The target is a DUF1036 domain-containing protein from Planctomycetaceae: MTLRCLSTSLLFTLLLTATAVAQEMTPYSFKNQTSTSVWVAVGFNENGNFVSSGWFEVKPNATLTGFGTYDGVVYYSAFAWDGQKRTAKWGGNDKRVFVEDPSEGFRLVESETRTGGKIKKVGMKKVKITQSGQSIVLR

The starting binder is an antibody Fv: VH: EVQLQQSGPELVKPGASVKMSCKASGYTFTSSHMHWVKQKPGQGLEWIGYINTYNGNTKYNEKFKGKATLTSDKSSSTAYMELSSLTSEDSAVYYCARDYPFDYWGQGTLVTVSA VL: DIVMTQSPATLSVTPGDRVSLSCRASQSIDLGVHWYRQKSHESPRLLIKYESTLDSGIPSRFSGSGSGSDFTLSINSVEPEDVGVYYCQNSFFSPHTFGSGTKLEIK

Predicted structure:
């Protein structure tokens, strides 16, 4: 049995172990059923870290895809913006989560983050994602 | 296992354009901006701008407005930069980097502008 | 545009030395200064984020400090592998400017 045969057997074993360790991401979306843009921040677990990310604009009456969760749990906070001020708010008190506000974009790892400057904690609502493609509706 | 894999080196003539790529893997592509950074040989780092890989919005350093154009493709998890009207001043290595701060960088794309 | 001024431009040291690299911002920054090392022929590597937080896998001999407009990267015992150019960066203000760099050399 040549070294190439051993490498093929090793690759087969590695593929089995990789699939046993790999977690599938469950996609979800935000559906904006309002007449204004809604800005969303999310919190989720990734490889043993809690991560927050935002702000994502969901245009009026649009559905925004590209979100995912590894453990079926997501947290979110959102606000409506009319170009001058915030006119509505979505969220909750299920977890206080770091965000950057104001921000052009952020990704924060909870264990490596502290308040100060633009970084603050906001309350977020927990949502369980039980179906692939599930929408979180903003109305 | 976050990786940013950039396209290969480019040898181009003055006045031409070049488009390079940065393919992301190992994380949710849309959860962070993709930044671009220029480094001329033997010189420091210049921030070019970013693209919000989520909605396509861009922010440019004023120095690079009209020179660089940033785009992305969510379906392939790939960010692109096009440089136009090339001159010898554009000869450099160009990096892509993930936002937060720049915790992962591509390997760089060498652009050489030569008559 | 915010200017990040680094000093010294070049620092020649002996292994085991304690060194400090300075970065001065032209405007006050609170949680938005980061530090990178670029070794010869490599991409930059994040060392310190948000003034003082070590990135994962960075040796504890590295530390960051500072507030307002004055920021410092320290190496408490330089090793030969620490040779390279060190850049500070602002992410608090747009554009997200880098400093001009400090080259660390071994004598």
């Amino acid at each position: 049995m040549t070294l190439r045969c051993l490498s093929t057997s090793l690759l087969f074993t590695l593929l089995l172990t990789a699939t046993a360790v790999a977690q599938e991401m469950t996609p979800y979306s935000f559906k904006n059923q309002t007449s204004t843009s809604v800005w969303v921040a999310v919190g989720f677990n990734e490889n043993g870290n809690f991560v927050s990310s935002g702000w994502f604009e969901v245009k009026p009456n649009a559905t925004l895809t590209g979100f995912g969760t590894y453990d079926g749990v997501v947290y979110y906070s959102a606000f409506a913006w009319d170009g001058q001020k915030r006119t509505a708010k979505w969220g909750g008190n299920d977890k206080r989560v770091f965000v950057e506000d104001p921000s052009e974009g952020f990704r924060l790892v909870e264990s490596e983050t502290r308040t100060g400057g633009k970084i603050k904690k906001v309350g977020m609502k927990k949502v369980k994602i039980t179906q692939s493609g599930q929408s979180i509706v903003l109305r | 296992e976050v990786q940013l894999q950039q396209s290969g080196p480019e040898l181009v003539k003055p006045g031409a354009s070049v488009k390079m790529s940065c393919k992301a893997s190992g994380y949710t592509f849309t959860s962070s901006h993709m930044h671009w950074v220029k480094q001329k040989p033997g010189q420091g780092l210049e921030w070019i701008g970013y693209i919000n890989t989520y909605n396509g919005n861009t922010k440019y350093n004023e120095k690079f407005k009209g020179k660089a154009t940033l785009t992305s493709d969510k379906s392939s998890s790939t960010a692109y930069m096009e440089l136009s009207s090339l001159t010898s001043e554009d000869s450099a290595v160009y990096y892509c980097a993930r936002d937060y701060p720049f915790d992962y960088w591509g390997q760089g794309t060498l652009v050489t502008v030569s008559a | 545009d915010i200017v990040m001024t680094q000093s010294p431009a070049t620092l020649s040291v002996t292994p085991g030395d304690r060194v400090s690299l300075s970065c001065r911002a032209s405007q006050s920054i609170d949680l938005g200064v980061h530090w990178y090392r670029q070794k010869s022929h490599e991409s930059p590597r994040l060392l310190i984020k948000y003034e003082s937080t070590l990135d994962s896998g960075i040796p504890s001999r590295f530390s960051g400090s500072g507030s307002g407009s004055d920021f410092t990267l320290s190496i408490n015992s330089v090793e030969p592998e620490d040779v390279g150019v060190y850049y500070c960066q602002n992410s608090f203000f747009s554009p997200h400017t880098f400093g001009s760099g400090t080259k660390l050399e071994i004598k």

Numbering runs sequentially along each chain; binder residues carry VH or VL, and unprefixed residues are the target's. The site combines hydrophobic strand residues (Phe44, Phe56, Leu64, Phe67), charged residues (Glu100, Glu104, Arg107) and a loop from Glu112 to Lys118. All structures and binding outcomes here are computed predictions, not measurements.

Does the mutant with isoleucine in place of VL Thr53 gain or lose affinity against its parent, the best design so far? It is predicted to lose affinity. Threonine grazes Glu112 and Arg114, charged neighbours that may prefer its hydroxyl to a hydrocarbon. The mutant cannot be placed reliably, and the starting design remains the parent.

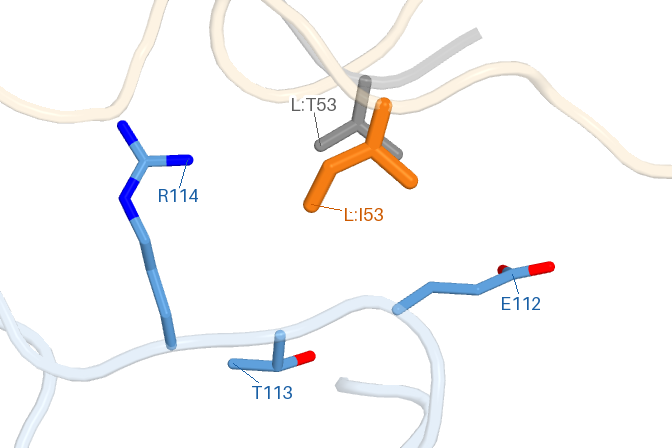
Isoleucine (orange) in place of VL Thr53 (gray), with target Glu112, Thr113 and Arg114 (blue). These views use one predicted model apiece and draw its polar contacts as dashes; only those that persist from model to model count as bonds in the text.

With leucine in place of VH Asp99 and alanine in place of VL Glu51, would the complex be more or less stable? Far less stable, by prediction. The original acids only brush Gly105 and Arg114, respectively. With no dependable pose for the mutant, the contacts cannot explain the loss.

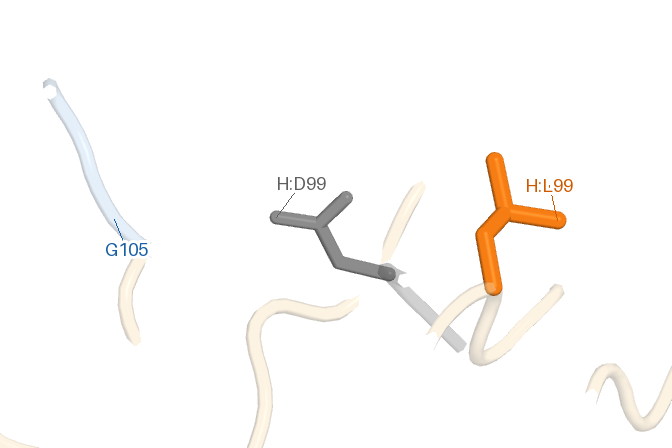
Leucine in place of VH Asp99, overlaid on the parent's pose beside Gly105.

Is the binder worse with methionine in place of VH Thr30? No, it is predicted to bind better. Threonine hydrogen-bonds to the Gly66 backbone, whereas methionine lies against Phe56, Gly66 and Phe67. Its long, flexible, nonpolar side chain probably suits this aromatic patch. This mutant becomes the parent.

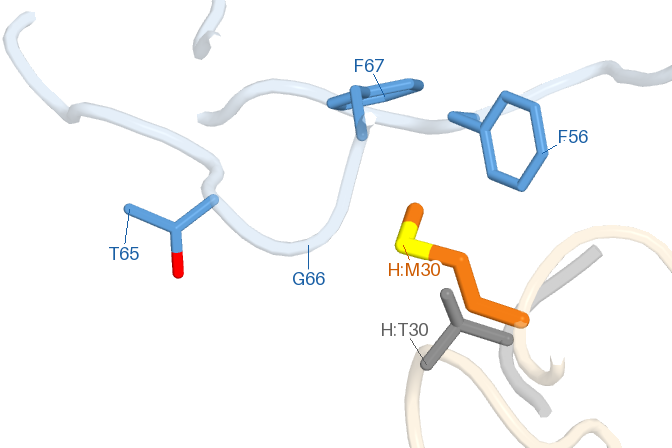
Methionine in place of VH Thr30, with Phe56, Gly66 and Phe67.

Does affinity rise or fall with threonine in place of VH Met30, glutamate in place of VL Asp30, aspartate in place of VL Thr53 and tyrosine in place of VL His96? Predicted affinity falls sharply. Besides removing the methionine, these swaps alter residues that hydrogen-bond to the Gly117 backbone, Arg114 and Glu104, respectively. No trustworthy pose emerges, and the blame cannot be divided.

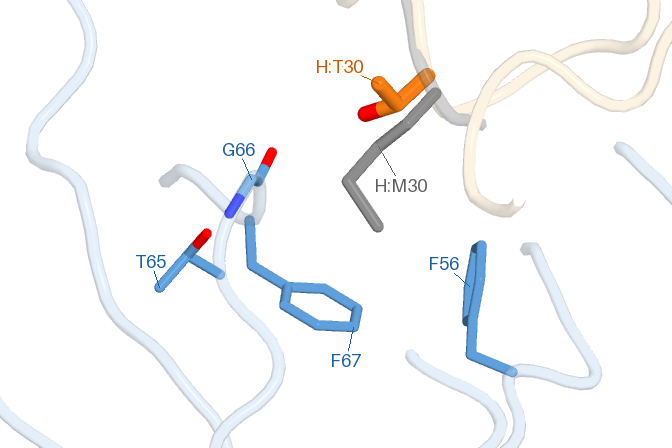
Threonine in place of VH Met30, overlaid on the parent's pose near Phe56 and Phe67.

Would methionine in place of VH Phe29 and phenylalanine in place of VH His33 make the complex more or less stable? Much more stable, as modelled. Histidine hydrogen-bonds to the Glu104 backbone and touches Gly105; phenylalanine rests against both and reaches Phe56, plausibly extending the hydrophobic contact. VH Met29 brushes Gly66, where its predecessor had no lasting contact. The pose also shifts, so neither swap earns sole credit. Both enter the parent.

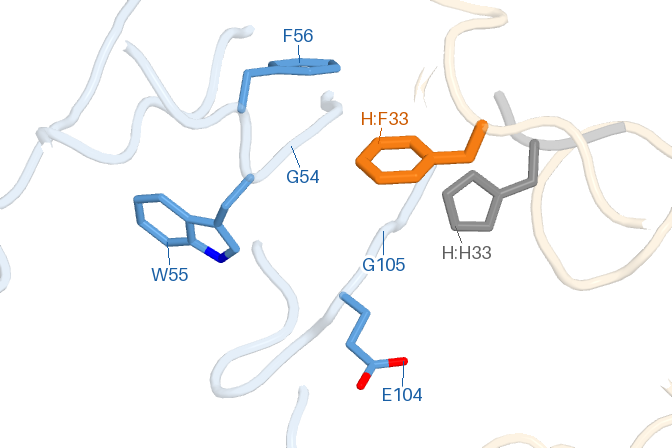
Phenylalanine in place of VH His33, with Phe56, Glu104 and Gly105.

Is binding worse with tryptophan in place of VH Phe33 and glycine in place of VL Phe92? Yes, it is predicted to be far worse. Tryptophan reaches Gly54 and Trp55 but leaves Glu104, while glycine gives up both packing and a backbone hydrogen bond with Lys118. Either the larger ring or the missing one could be responsible.

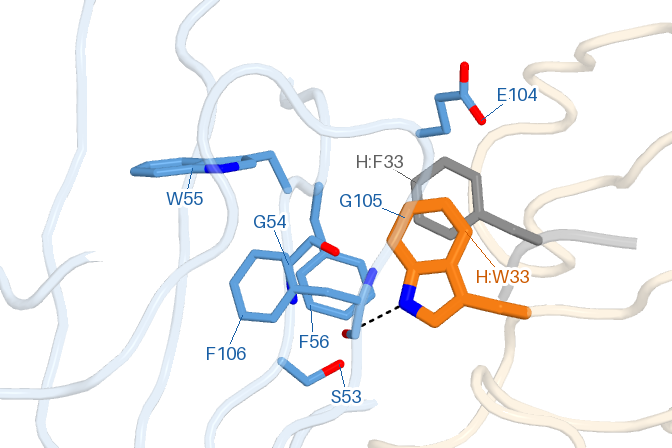
Tryptophan in place of VH Phe33, with Gly54, Trp55, Phe56 and Glu104.

Does a mutant with tyrosine in place of VH Asn57 and threonine in place of VL Ser94 gain or lose affinity? It is expected to lose a great deal. Asparagine's hydrogen bond to Glu57 gives way to a glancing touch, and serine's faint contact with Glu104 disappears. The compact amide may fit Glu57 better than a long ring does.

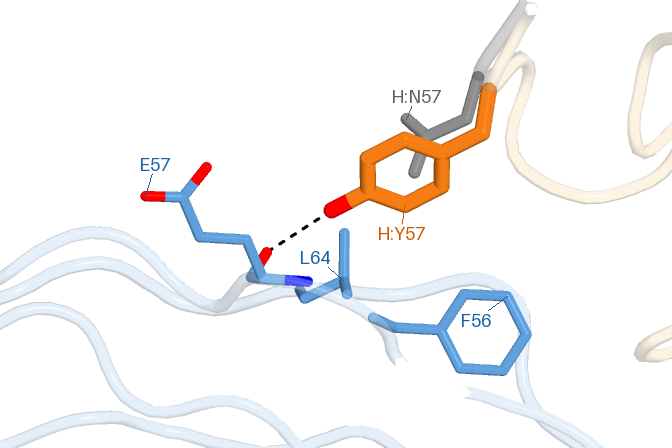
Tyrosine in place of VH Asn57 near Glu57, with the parent overlaid on the mutant's pose.

Would the complex be more or less stable with serine in place of VH Tyr54, valine in place of VH Arg98, lysine in place of VL Ser94 and arginine in place of VL His96? Its computed stability is far lower. Valine removes a like charge near Arg107, which should help, but serine loses tyrosine's packing against Gly66, and neither new positive charge pairs with Glu104.

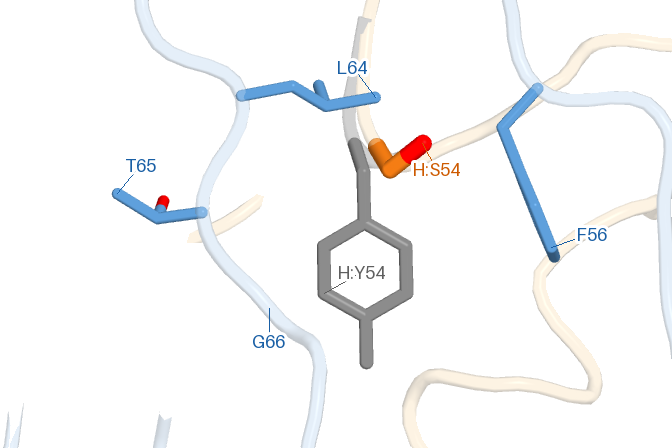
Serine in place of VH Tyr54, with Leu64, Thr65 and Gly66.

Is the binder worse with lysine in place of VH Thr28, aspartate in place of VH Arg98, asparagine in place of VL Lys49 and tryptophan in place of VL Tyr50? Yes, much worse in the prediction. In the parent, VL Lys49 forms a salt bridge with Glu112, while VL Tyr50 hydrogen-bonds to Glu100 and leans on Leu108 and Ile119. Disturbing these may outweigh any attraction between aspartate and Arg107, though the mutant's pose is too uncertain to tell.

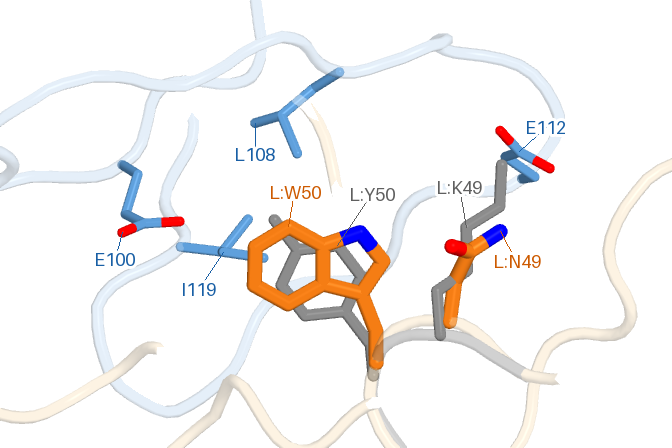
Tryptophan in place of VL Tyr50 and asparagine in place of VL Lys49, overlaid on the parent's pose near Glu100 and Glu112.

Does tyrosine in place of VL Phe92 raise or lower affinity? It lowers predicted affinity greatly. Both residues pack against Lys118 and bond to it through their backbone, so the local contacts offer no explanation. Farther away, VH Met30 loses Phe44 and VH Phe33 loses Glu104, although other contacts form.

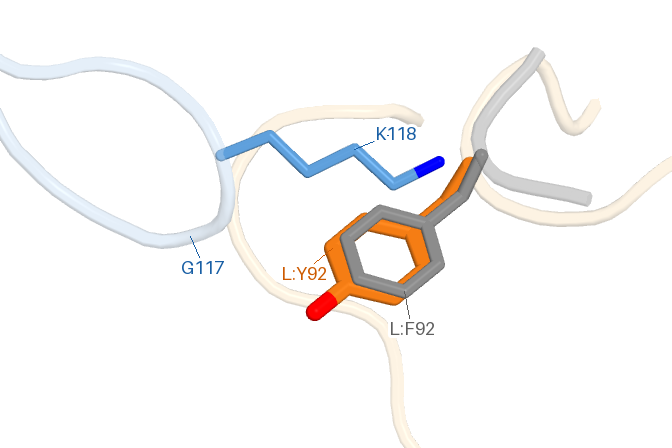
Tyrosine in place of VL Phe92, with Gly117 and Lys118.

With histidine in place of VH Thr28, is the complex more or less stable? Less stable, as computed. Threonine skims Glu46 and Tyr70, whereas histidine settles against Met25. That added packing leaves the loss unexplained.

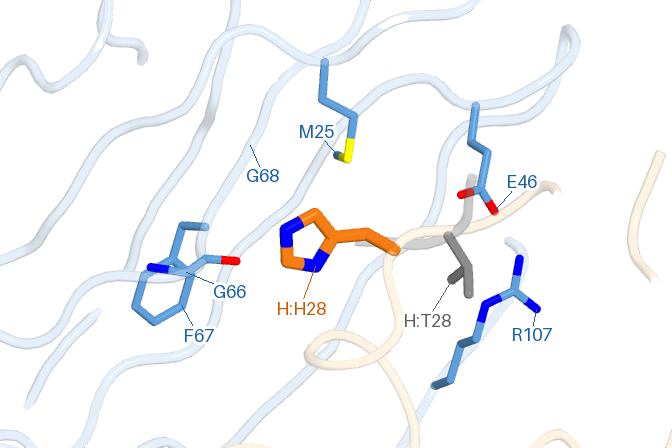
Histidine in place of VH Thr28, with Met25 and Glu46.

Does the binder do worse with valine in place of VH Tyr54? Yes, its modelled binding is weaker. Valine trades tyrosine's contact with Gly66 for Phe56, Leu64 and Phe67. This looks like a good hydrophobic match, but VH Phe33 also loses its packing against Glu104, which may offset it.

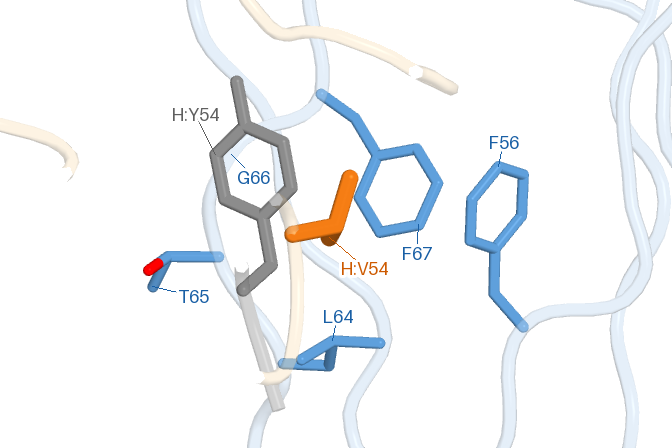
Valine in place of VH Tyr54, with Phe56, Leu64, Gly66 and Phe67.

Is affinity gained or lost with aspartate in place of VH Asn55 and methionine in place of VL Phe92? Lost, according to the prediction. Aspartate keeps the hydrogen bond to the Glu57 backbone but sets one acid against another. Methionine keeps the backbone bond to Lys118 without the ring's packing. Either change could be costly.

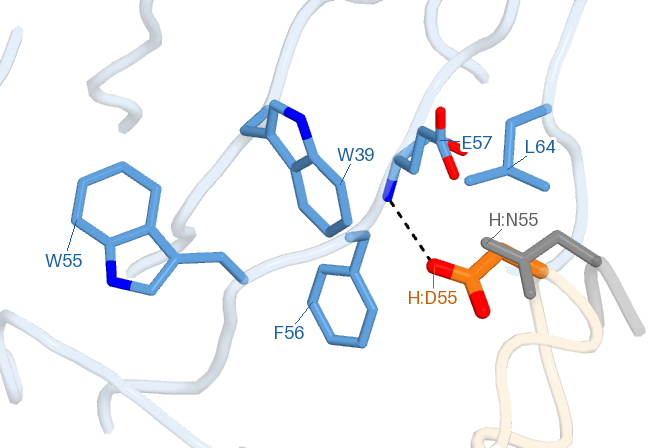
Aspartate in place of VH Asn55, with Phe56, Glu57 and Leu64.

Would tyrosine in place of VH Ser32 and glutamine in place of VL Phe92 leave the complex more or less stable? Far less stable, by prediction. Serine only grazes Phe56, while tyrosine touches and hydrogen-bonds to Arg107. Glutamine, however, abandons Lys118 for Gly117, and VH Asn57 loses its bond to Glu57. The losses seem to dominate.

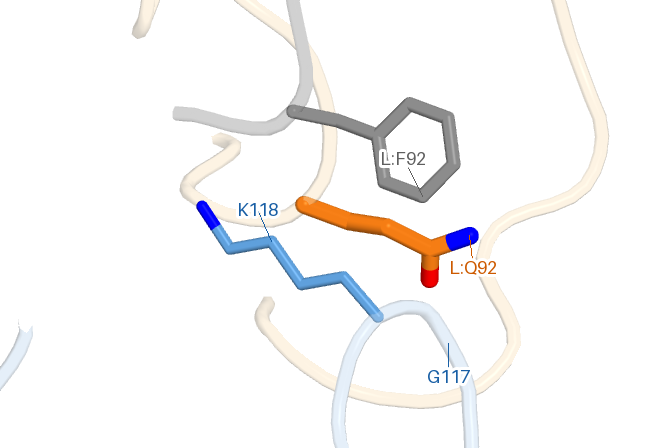
Glutamine in place of VL Phe92, with Gly117 and Lys118.

Is the binder worse with methionine in place of VH Tyr100? Yes, it is expected to bind far worse. Tyrosine packs against and hydrogen-bonds to both Glu100 and the Gly105 backbone; methionine merely brushes Arg107. Losing those bonds with little in return probably accounts for the drop.

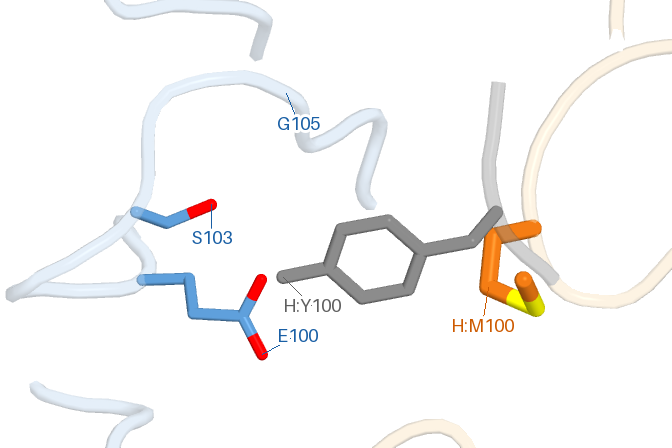
Methionine in place of VH Tyr100, with Glu100, Ser103 and Gly105.

Does the mutant with isoleucine in place of VH Thr28 gain or lose affinity? Its computed affinity drops steeply. Where threonine hardly engages, isoleucine meets Met25, Phe44, Gly68 and Tyr70, and its backbone bonds to Glu46. Yet VH Met30 loses Phe44, and VH Phe33 loses Phe56 and Glu104, suggesting that the new contacts displace more valuable ones.

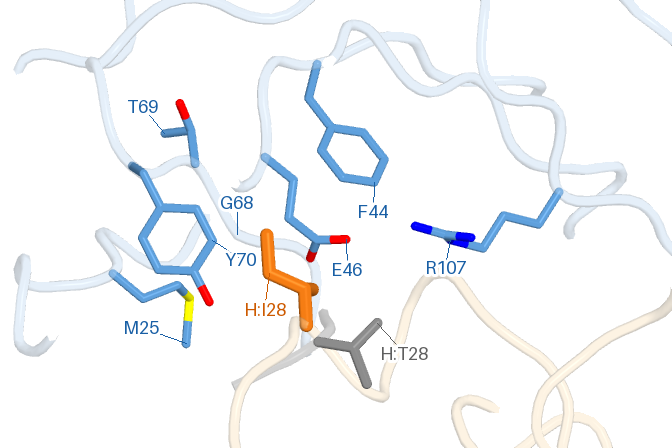
Isoleucine in place of VH Thr28, with Met25, Phe44, Gly68 and Tyr70.

Would the complex be more or less stable with histidine in place of VH Thr28, isoleucine in place of VH Asp99, methionine in place of VH Tyr100 and tyrosine in place of VL Phe92? More stable, as modelled, and all four swaps are kept. Histidine meets Met25, isoleucine packs against Arg107 where aspartate only grazed it, and VL Tyr92 touches Gly117 as well as Lys118. Methionine again forfeits the bonds to Glu100 and Gly105. Three of these swaps lose on their own, so isoleucine may change how they fit together, but it is never tested alone.

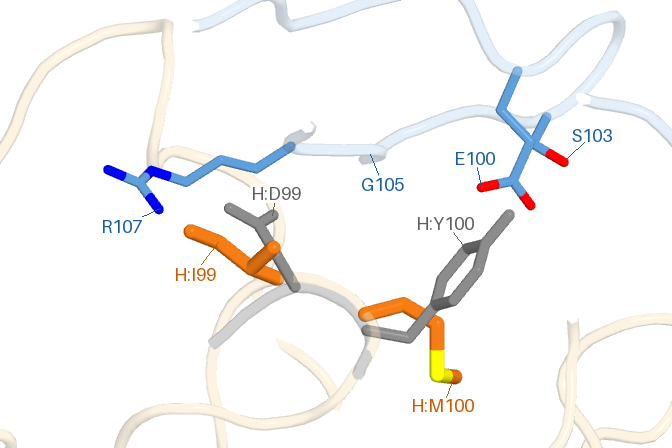
Methionine in place of VH Tyr100 and isoleucine in place of VH Asp99, with Glu100, Gly105 and Arg107.

This mutant is the best overall, predicted to bind far better than the starting design: VH: EVQLQQSGPELVKPGASVKMSCKASGYHMMSSFMHWVKQKPGQGLEWIGYINTYNGNTKYNEKFKGKATLTSDKSSSTAYMELSSLTSEDSAVYYCARIMPFDYWGQGTLVTVSA VL: DIVMTQSPATLSVTPGDRVSLSCRASQSIDLGVHWYRQKSHESPRLLIKYESTLDSGIPSRFSGSGSGSDFTLSINSVEPEDVGVYYCQNSYFSPHTFGSGTKLEIK

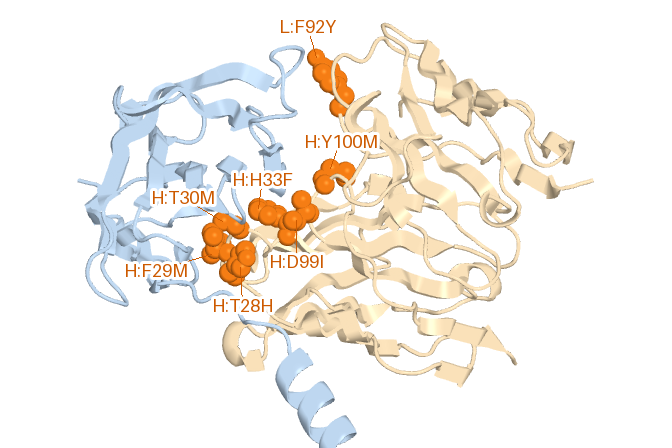
The final complex, with the target pale blue, the binder pale orange and side chains that differ from the start as orange spheres.

Against this target, the predictions favor nonpolar side chains over the patch around Phe44, Phe56 and Phe67: flexible methionines at VH 29 and 30, and phenylalanine at VH 33. Around it they favor polar partners for the acids, with VH Tyr50 at Glu104, VH Asn55 and VH Asn57 at Glu57, VL Tyr50 at Glu100 and VL Lys49 at Glu112. VL Asp30 and an aromatic ring at VL 92 hold the loop at Gly117 and Lys118. VH Ile99 against Arg107 is supported only in company with VH His28, VH Met100 and VL Tyr92.

The predictions disfavor shrinking VH Tyr54 and putting isoleucine at VH 28 or VL 53. Less certainly, since these swaps come with others, they disfavor tryptophan at VH 33, an acid at VH 55 and losing the ring at VL 92. Judge each new contact by what it costs the rest of the interface.